Q: The target is a MOSC domain-containing protein from a Chloroflexota bacterium.

Target sequence: MSNQSGRVEAIFLVAENGKAAHEVQSVAAHAGRGLEGDRHFDDADSCDITLIEAEAIERQNAEHGIVLNQGDPRRQVVVRGIDLGQFIGQRFHVGEIECEGEERCEPCNHLAGVIGTEVVKLKALVHTGLRASIVKGGTIRPGDAVGLTVSAGAAERS

Starting minibinder: QSEVYRALNASKSYLEALAKIKEFVKTEPAEYVLRSISKMPNFSAEEKMALRGRAEKFARANQ

Backbone model:
Amino acid sequence: MSNQSGRVEAIFLVAENGKAAHEVQSVAAHAGRGLEGDRHFDDADSCDITLIEAEAIERQNAEHGIVLNQGDPRRQVVVRGIDLGQFIGQRFHVGEIECEGEERCEPCNHLAGVIGTEVVKLKALVHTGLRASIVKGGTIRPGDAVGLTVSAGAAERS
Amino acid sequence: QSEVYRALNASKSYLEALAKIKEFVKTEPAEYVLRSISKMPNFSAEEKMALRGRAEKFARANQ
Repeated sequence: MSNQSGRVEAIFLVAENGKAAHEVQSVAAHAGRGLEGDRHFDDADSCDITLIEAEAIERQNAEHGIVLNQGDPRRQVVVRGIDLGQFIGQRFHVGEIECEGEERCEPCNHLAGVIGTEVVKLKALVHTGLRASIVKGGTIRPGDAVGLTVSAGAAERS
Repeated sequence: QSEVYRALNASKSYLEALAKIKEFVKTEPAEYVLRSISKMPNFSAEEKMALRGRAEKFARANQ
């Protein structure tokens, strides 16, 4: 089984509800808390980190004729060259941090409203993206490698 | 108290433990849940720290 590796292409944060996403050149990731400076940092109802494949945004634009910029989906970390679906239930790294994948991110009516379309037209994003927990913190920067941690994160613990 | 610890200690993954913690903080005192996390022998110190952080967030949501 080959090891797949991707790269962080861009990082976007939303400082407060209602504000536009903005690109940053690095972000501190805190285990169990989230990304510093994002509206969901220490948010009880949010996962620690969200990611999306750059290719998913490109595919959505190509198939549905809408122009999404990389920050428009409001996922925090844009990655390229890897399928995030393999991380569901698995331990993976983003540079020096470690995460465990929870589930895919579904587009919502809020996103559809922000970009002026209907949620049904964002169906190419339905099985993309990833919500995850941060298990080991650190700093994330564009160019950081993304891939499975050497062993499966769900290894038996009994 | 031992019920929370026993359930958490039976978890086979970080996410399984996390899901249980989210439910326990709805009905149990947060301090009890946090102590139970700290006692888990099958998780690393880093994992326990992350789980305690999540438990504190869940407990705040219940206020």

A: Every structure and outcome here is computed rather than measured, so any statement about binding is a prediction.

Q: The first candidate changes the binder's Tyr14 to Phe. What happens?

A: The modelled interface improves, and Phe14 is carried forward. Either ring, projecting from helix 2, rests against the target's Glu100, Ser133 and Val135. Elsewhere, binder Lys57 stops touching target Ala44. The tyrosine hydroxyl has no evident hydrogen-bond partner, so removing it may spare the cost of burying an unsatisfied polar group.

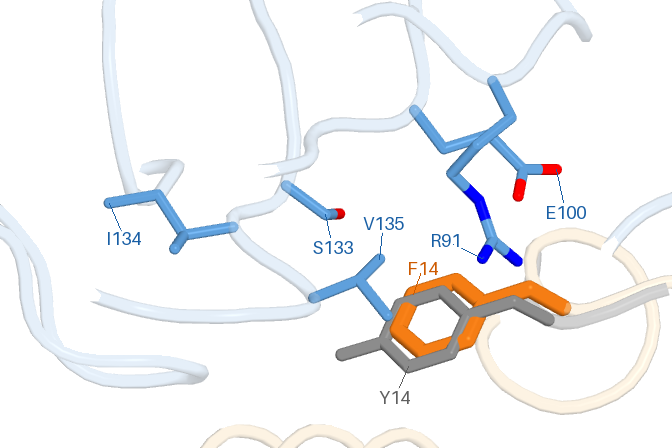
Tyr14 to Phe near the target's Glu100, Ser133 and Val135, with the old side chain gray, the new one orange and target residues blue. In every panel, a dashed line is a polar contact in that particular model; only those that persist from model to model count as bonds in the text.

Q: How about binder Arg54 to Ile, in helix 4?

A: The modelled interface deteriorates sharply, with no reliable placement for the binder. Arginine forms salt bridges with the target's Asp48 and Glu102, hydrogen-bonds to Ser133 and lies against Gly32. Short, uncharged isoleucine cannot supply those polar links, which probably explains the loss.

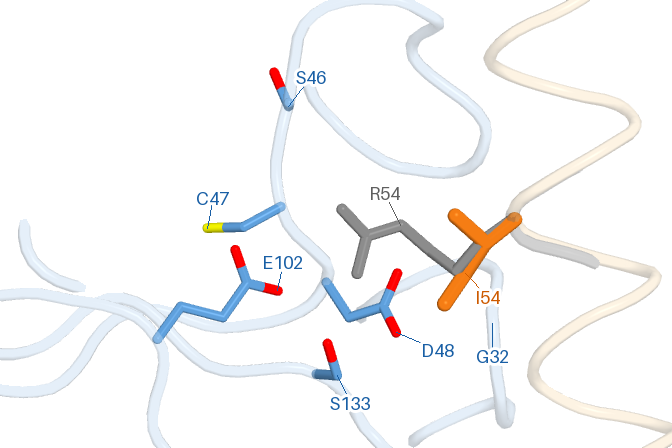
Arg54 to Ile, overlaid on the earlier pose, near the target's Asp48, Glu102 and Ser133.

Q: And the binder's Phe14 to Leu?

A: This brings a large deterioration, and the docking becomes uncertain. Leucine is still hydrophobic, but lacks the broad, flat face that both Phe and Tyr present to the target's Glu100, Ser133 and Val135. That patch seems to prefer an aromatic ring.

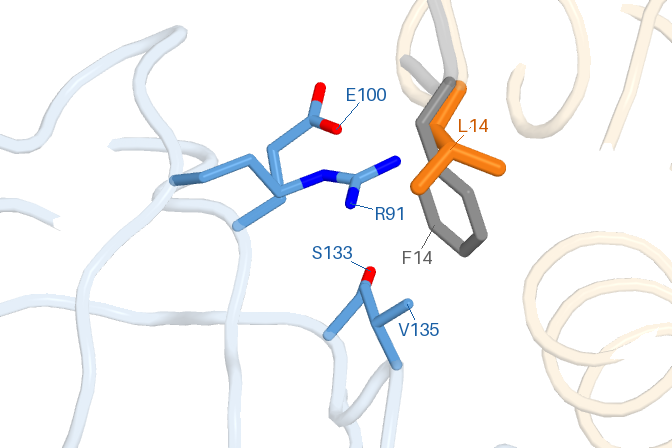
Phe14 to Leu beside the target's Glu100, Ser133 and Val135.

Q: What if the binder takes Phe14 to Met, Phe43 to Tyr, Ala50 to Val and Lys57 to Tyr together?

A: The modelled interface deteriorates badly, leaving no dependable pose. In the running best, Phe14 provides its ring, the loop residue Phe43 leans on target Arg157, and Ala50 sits against target Ala31 and Val135. Lys57 pairs with target Asp48 and hydrogen-bonds to nearby backbone. Losing the ring, losing the charge or crowding position 50 could each hurt, but their effects cannot be separated here.

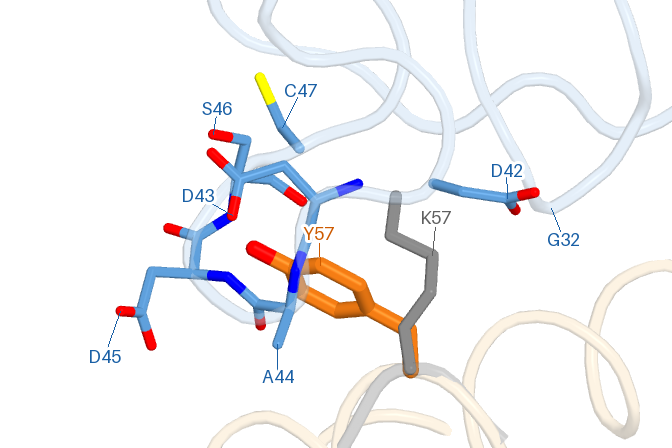
Lys57 to Tyr, overlaid on the earlier pose, near the target's Gly32 and Asp42 through Cys47.

Q: What does binder Glu46 to Asp do?

A: It improves the modelled interface and joins the running best. Both acids, on helix 4, lie against target Lys136. The visible gain is elsewhere, in a backbone-to-backbone hydrogen bond between binder Arg54 and target Gly32. The shorter side chain may let the helix settle a little differently.

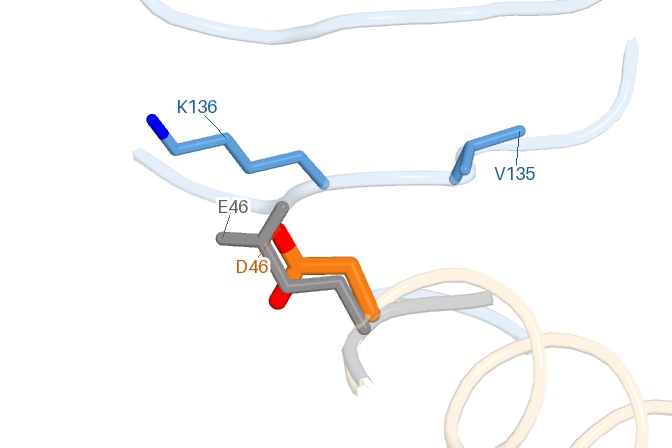
Glu46 to Asp beside the target's Val135 and Lys136.

Q: Next is Leu18 to Met, in the binder's helix 2.

A: The modelled interface deteriorates, so leucine stays. Either residue only grazes the target's Glu102 and Ser133. Binder Lys57 regains contact with target Ala44, but the backbone bond between binder Arg54 and target Gly32 disappears. Leucine's compact, branched shape may help position its neighbours.

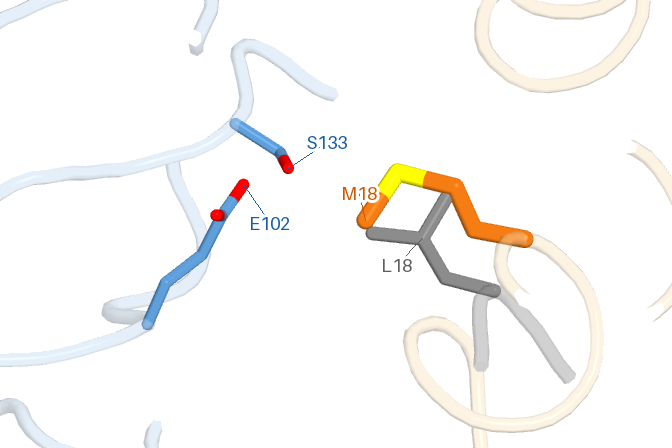
Leu18 to Met near the target's Glu102 and Ser133.

Q: How does a candidate fare with binder Phe14 to Tyr, Leu15 to Glu, Glu47 to Ser and Glu56 to Phe?

A: Its modelled interface deteriorates severely, and no convincing arrangement emerges. Tyr14 undoes the earlier gain. Leu15 normally rests on the target's Glu100 and Glu102, where another acid could be repelled. Serine removes the charge that Glu47 offers to target Arg91 and Arg157, while Glu56 has no stable contact to lose. No single mutation can be assigned the blame.

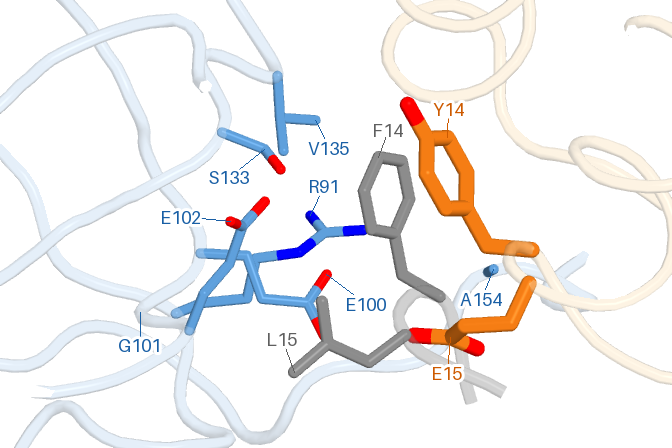
Phe14 to Tyr and Leu15 to Glu near the target's Glu100, Glu102, Ser133 and Val135.

Q: What about changing only the binder's Glu47 to Pro?

A: There is a steep deterioration in the modelled interface, with no trustworthy pose. Glutamate bridges the target's Arg91 and Arg157. Proline removes that negative charge and, lacking a backbone amide hydrogen, may also disturb helix 4.

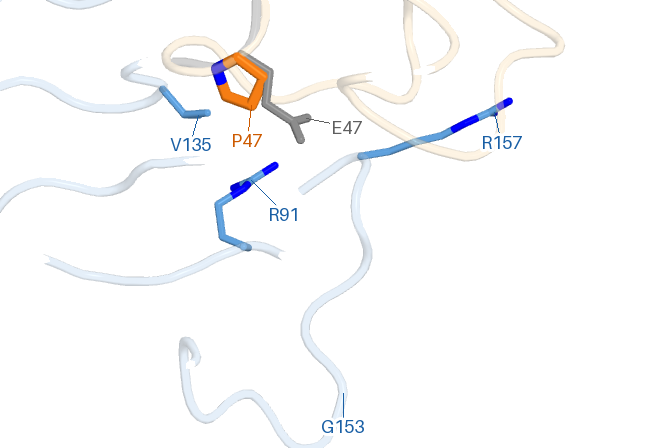
Glu47 to Pro near the target's Arg91, Val135 and Arg157.

Q: And binder Glu47 to Lys?

A: Again the modelled interface deteriorates greatly, and the binder's position is unresolved. Lysine suits a helix, so proline's backbone problem cannot be the whole story. It replaces attraction to target Arg91 and Arg157 with likely repulsion, pointing to the importance of the acid.

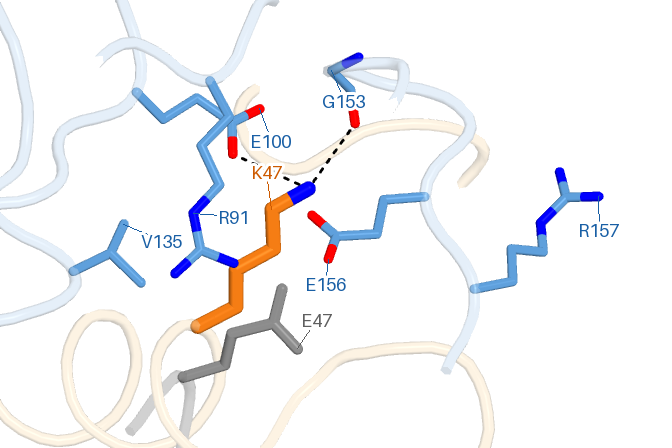
Glu47 to Lys near the target's Arg91 and Arg157.

Q: Suppose the binder's Leu18 goes to Phe.

A: The deterioration is large, and the prediction finds no secure docking. Leucine's faint contact with target Glu102 and Ser133 does not explain so big an effect. A rigid ring may crowd the interface or the binder's own core; along with the methionine result, this suggests that shape matters here.

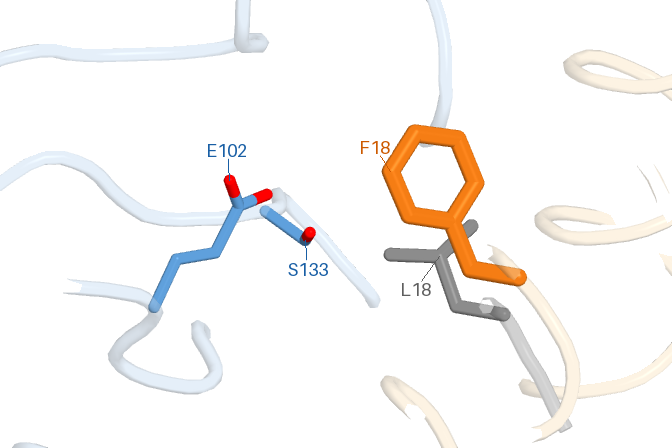
Leu18 to Phe beside the target's Glu102 and Ser133.

Q: Another candidate combines binder Leu18 to Tyr, Asn42 to His, Glu47 to Ser and Ala61 to Arg. How does it do?

A: The modelled interface deteriorates heavily, without a credible pose. In the running best, Asn42 makes a backbone hydrogen bond with target Arg157, and Ala61 just brushes target Ala44 and Asp45. A ring at position 18 and the missing acid at 47 both echo earlier setbacks, though this combination isolates neither.

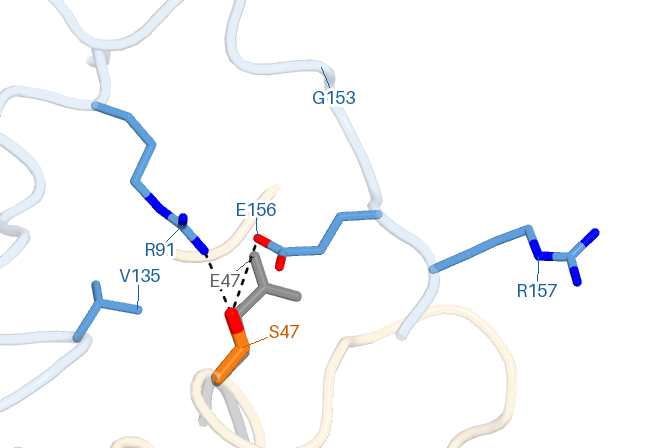
Glu47 to Ser near the target's Arg91 and Arg157.

Q: What comes of binder Glu47 to Trp?

A: A large deterioration follows, and the binder cannot be placed with confidence. Aromatic rings can stack against arginine, but tryptophan apparently cannot stand in for the salt bridges to target Arg91 and Arg157. The missing negative charge is common to every replacement tried here.

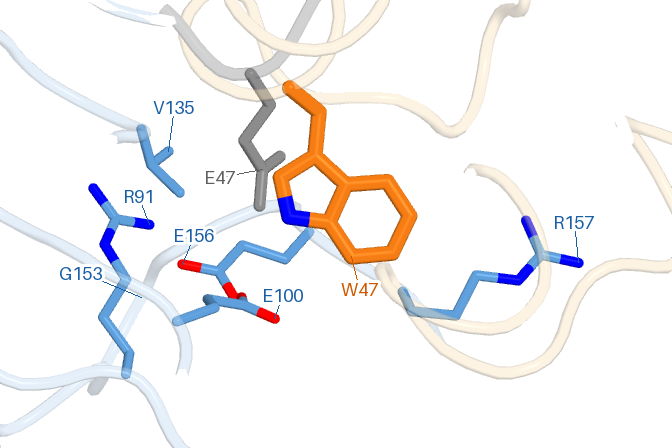
Glu47 to Trp near the target's Arg91, Val135 and Arg157.

Q: Now take binder Glu31 to Ala, Tyr32 to Glu, Pro41 to Lys and Ala45 to Glu.

A: Together they improve the modelled interface, and all are kept. Positions 31 and 32 are in helix 3, 41 is in a loop and 45 is in helix 4. None touches the target consistently before or after, and binder Arg54 even loses its salt bridge to target Asp48. The contacts do not account for the gain, and no mutation can be credited individually.

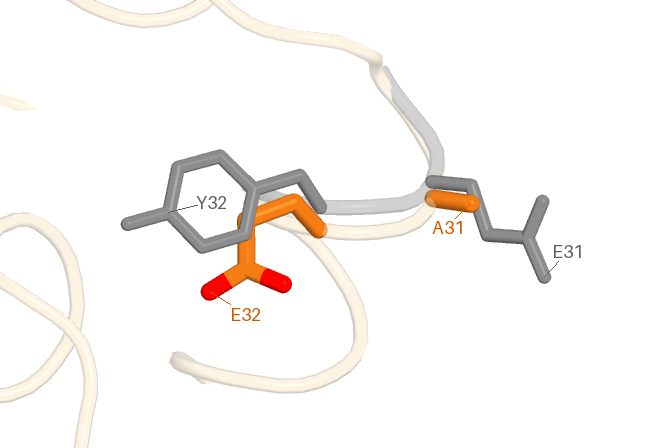
Glu31 to Ala and Tyr32 to Glu, with no target residue close enough to draw.

Q: What about binder Lys57 to Tyr on its own?

A: The modelled interface deteriorates by a wide margin. Tyrosine spreads across the target's Gly32, Arg33, Asp42, Asp43 and Ala44 and keeps a hydrogen bond to the Arg33 backbone. However, lysine's salt bridge to target Asp48 and its bond to the Ser46 backbone are gone, although binder Arg54 pairs with Asp48 again. Broader packing seems a poor substitute for a positive charge in this acidic pocket.

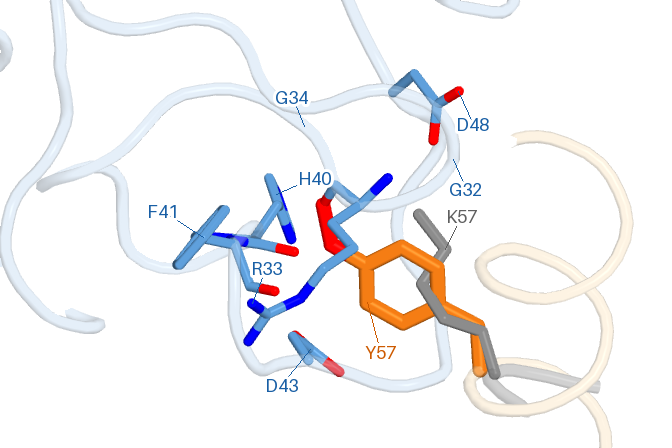
Lys57 to Tyr among the target's Gly32, Arg33, Asp42, Asp43 and Asp48.

Q: And Lys12 to Trp, in a binder loop?

A: That candidate's modelled interface deteriorates, and lysine is retained. Both side chains make only glancing contact with target Arg157, so the extra bulk buys no clear packing. The contacts leave the decline unexplained.

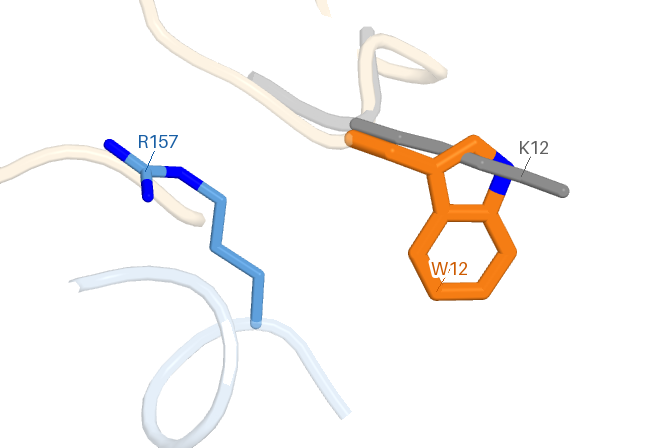
Lys12 to Trp near the target's Arg157.

Q: How does binder Ala30 to Leu turn out?

A: The modelled interface improves, making this the running best. Neither residue, in helix 3, has a lasting target contact. Yet binder Lys57 now lies against target Arg33, and binder Arg60 against target Asp42. Leucine may firm up the binder's own packing and so help seat helix 4.

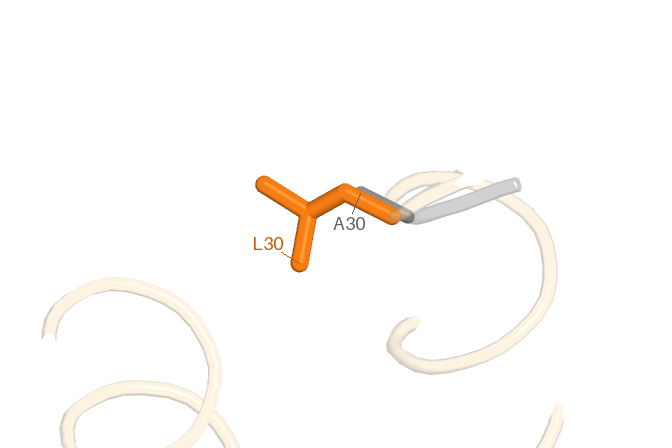
Ala30 to Leu, with no target residue near enough to show.

Q: What happens with the binder's Lys57 to Arg?

A: The modelled interface deteriorates, though less than with tyrosine. Arginine keeps the salt bridge to target Asp48 and the bonds to the Ser46 and Cys47 backbones. It trades hydrogen bonds with target Arg33 and Asp45 for ones with Gly32 and Asp43, while binder Arg60 loses its packing against target Asp42. Charge appears to be only part of the requirement, with lysine's smaller tip fitting better.

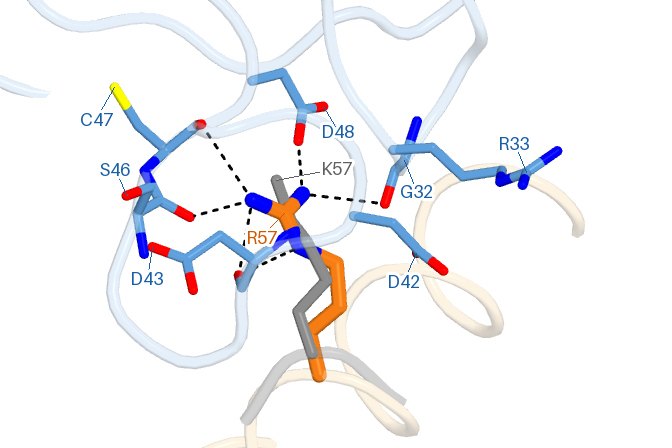
Lys57 to Arg among the target's Gly32, Arg33, Asp43, Ser46, Cys47 and Asp48.

Q: And binder Lys22 to Arg?

A: The modelled interface is essentially unchanged, so the running best keeps lysine. Either residue reaches from helix 2 to form a salt bridge with target Asp45, suggesting that this site accepts either shape of positive charge.

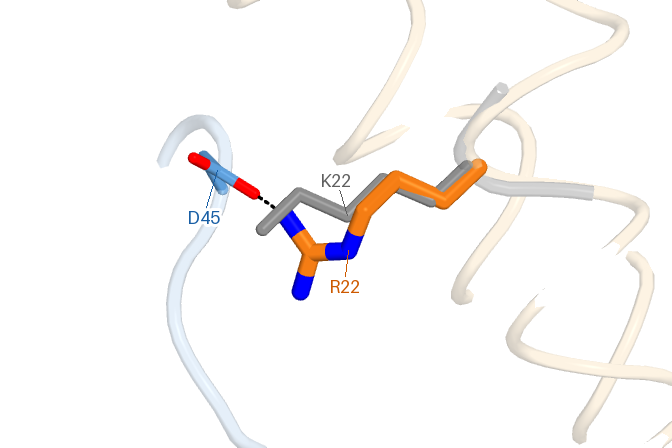
Lys22 to Arg beside the target's Asp45.

Q: Which design comes out best overall?

A: The one carrying Tyr14 to Phe, Ala30 to Leu, Glu31 to Ala, Tyr32 to Glu, Pro41 to Lys, Ala45 to Glu and Glu46 to Asp. Its modelled interface is greatly improved over the start and is confidently predicted.

Final sequence: QSEVYRALNASKSFLEALAKIKEFVKTEPLAEVLRSISKMKNFSEDEKMALRGRAEKFARANQ

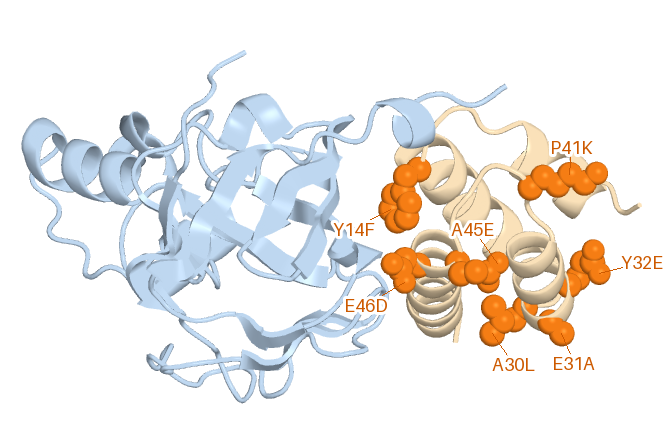
The final complex, with the target pale blue, the binder pale orange and side chains that differ from the start shown as orange spheres.

Q: So what does this target want from a binder?

A: The predictions favor charges matched to each patch along the binder's helix 4: Glu47 for the target's Arg91 and Arg157, Arg54 for its Glu102 and Ser133, and Lys57 for its Asp48 and the surrounding backbone. On helix 2, they favor Phe14 against target Glu100, Ser133 and Val135, with leucine at 18 and either Lys or Arg at 22 facing target Asp45.

Binder Leu15, Asn42, Phe43, Ala50, Arg60 and Ala61 add supporting contacts, though none is varied alone. Asp46 is preferred to glutamate, and changes away from the interface, such as Leu30, can also help.

The predictions argue against removing or reversing the charges at binder positions 47, 54 and 57, giving up the ring at 14, or adding a ring at 12 or 18. Even conservative swaps, such as Leu18 to Met or Lys57 to Arg, can weaken predicted binding.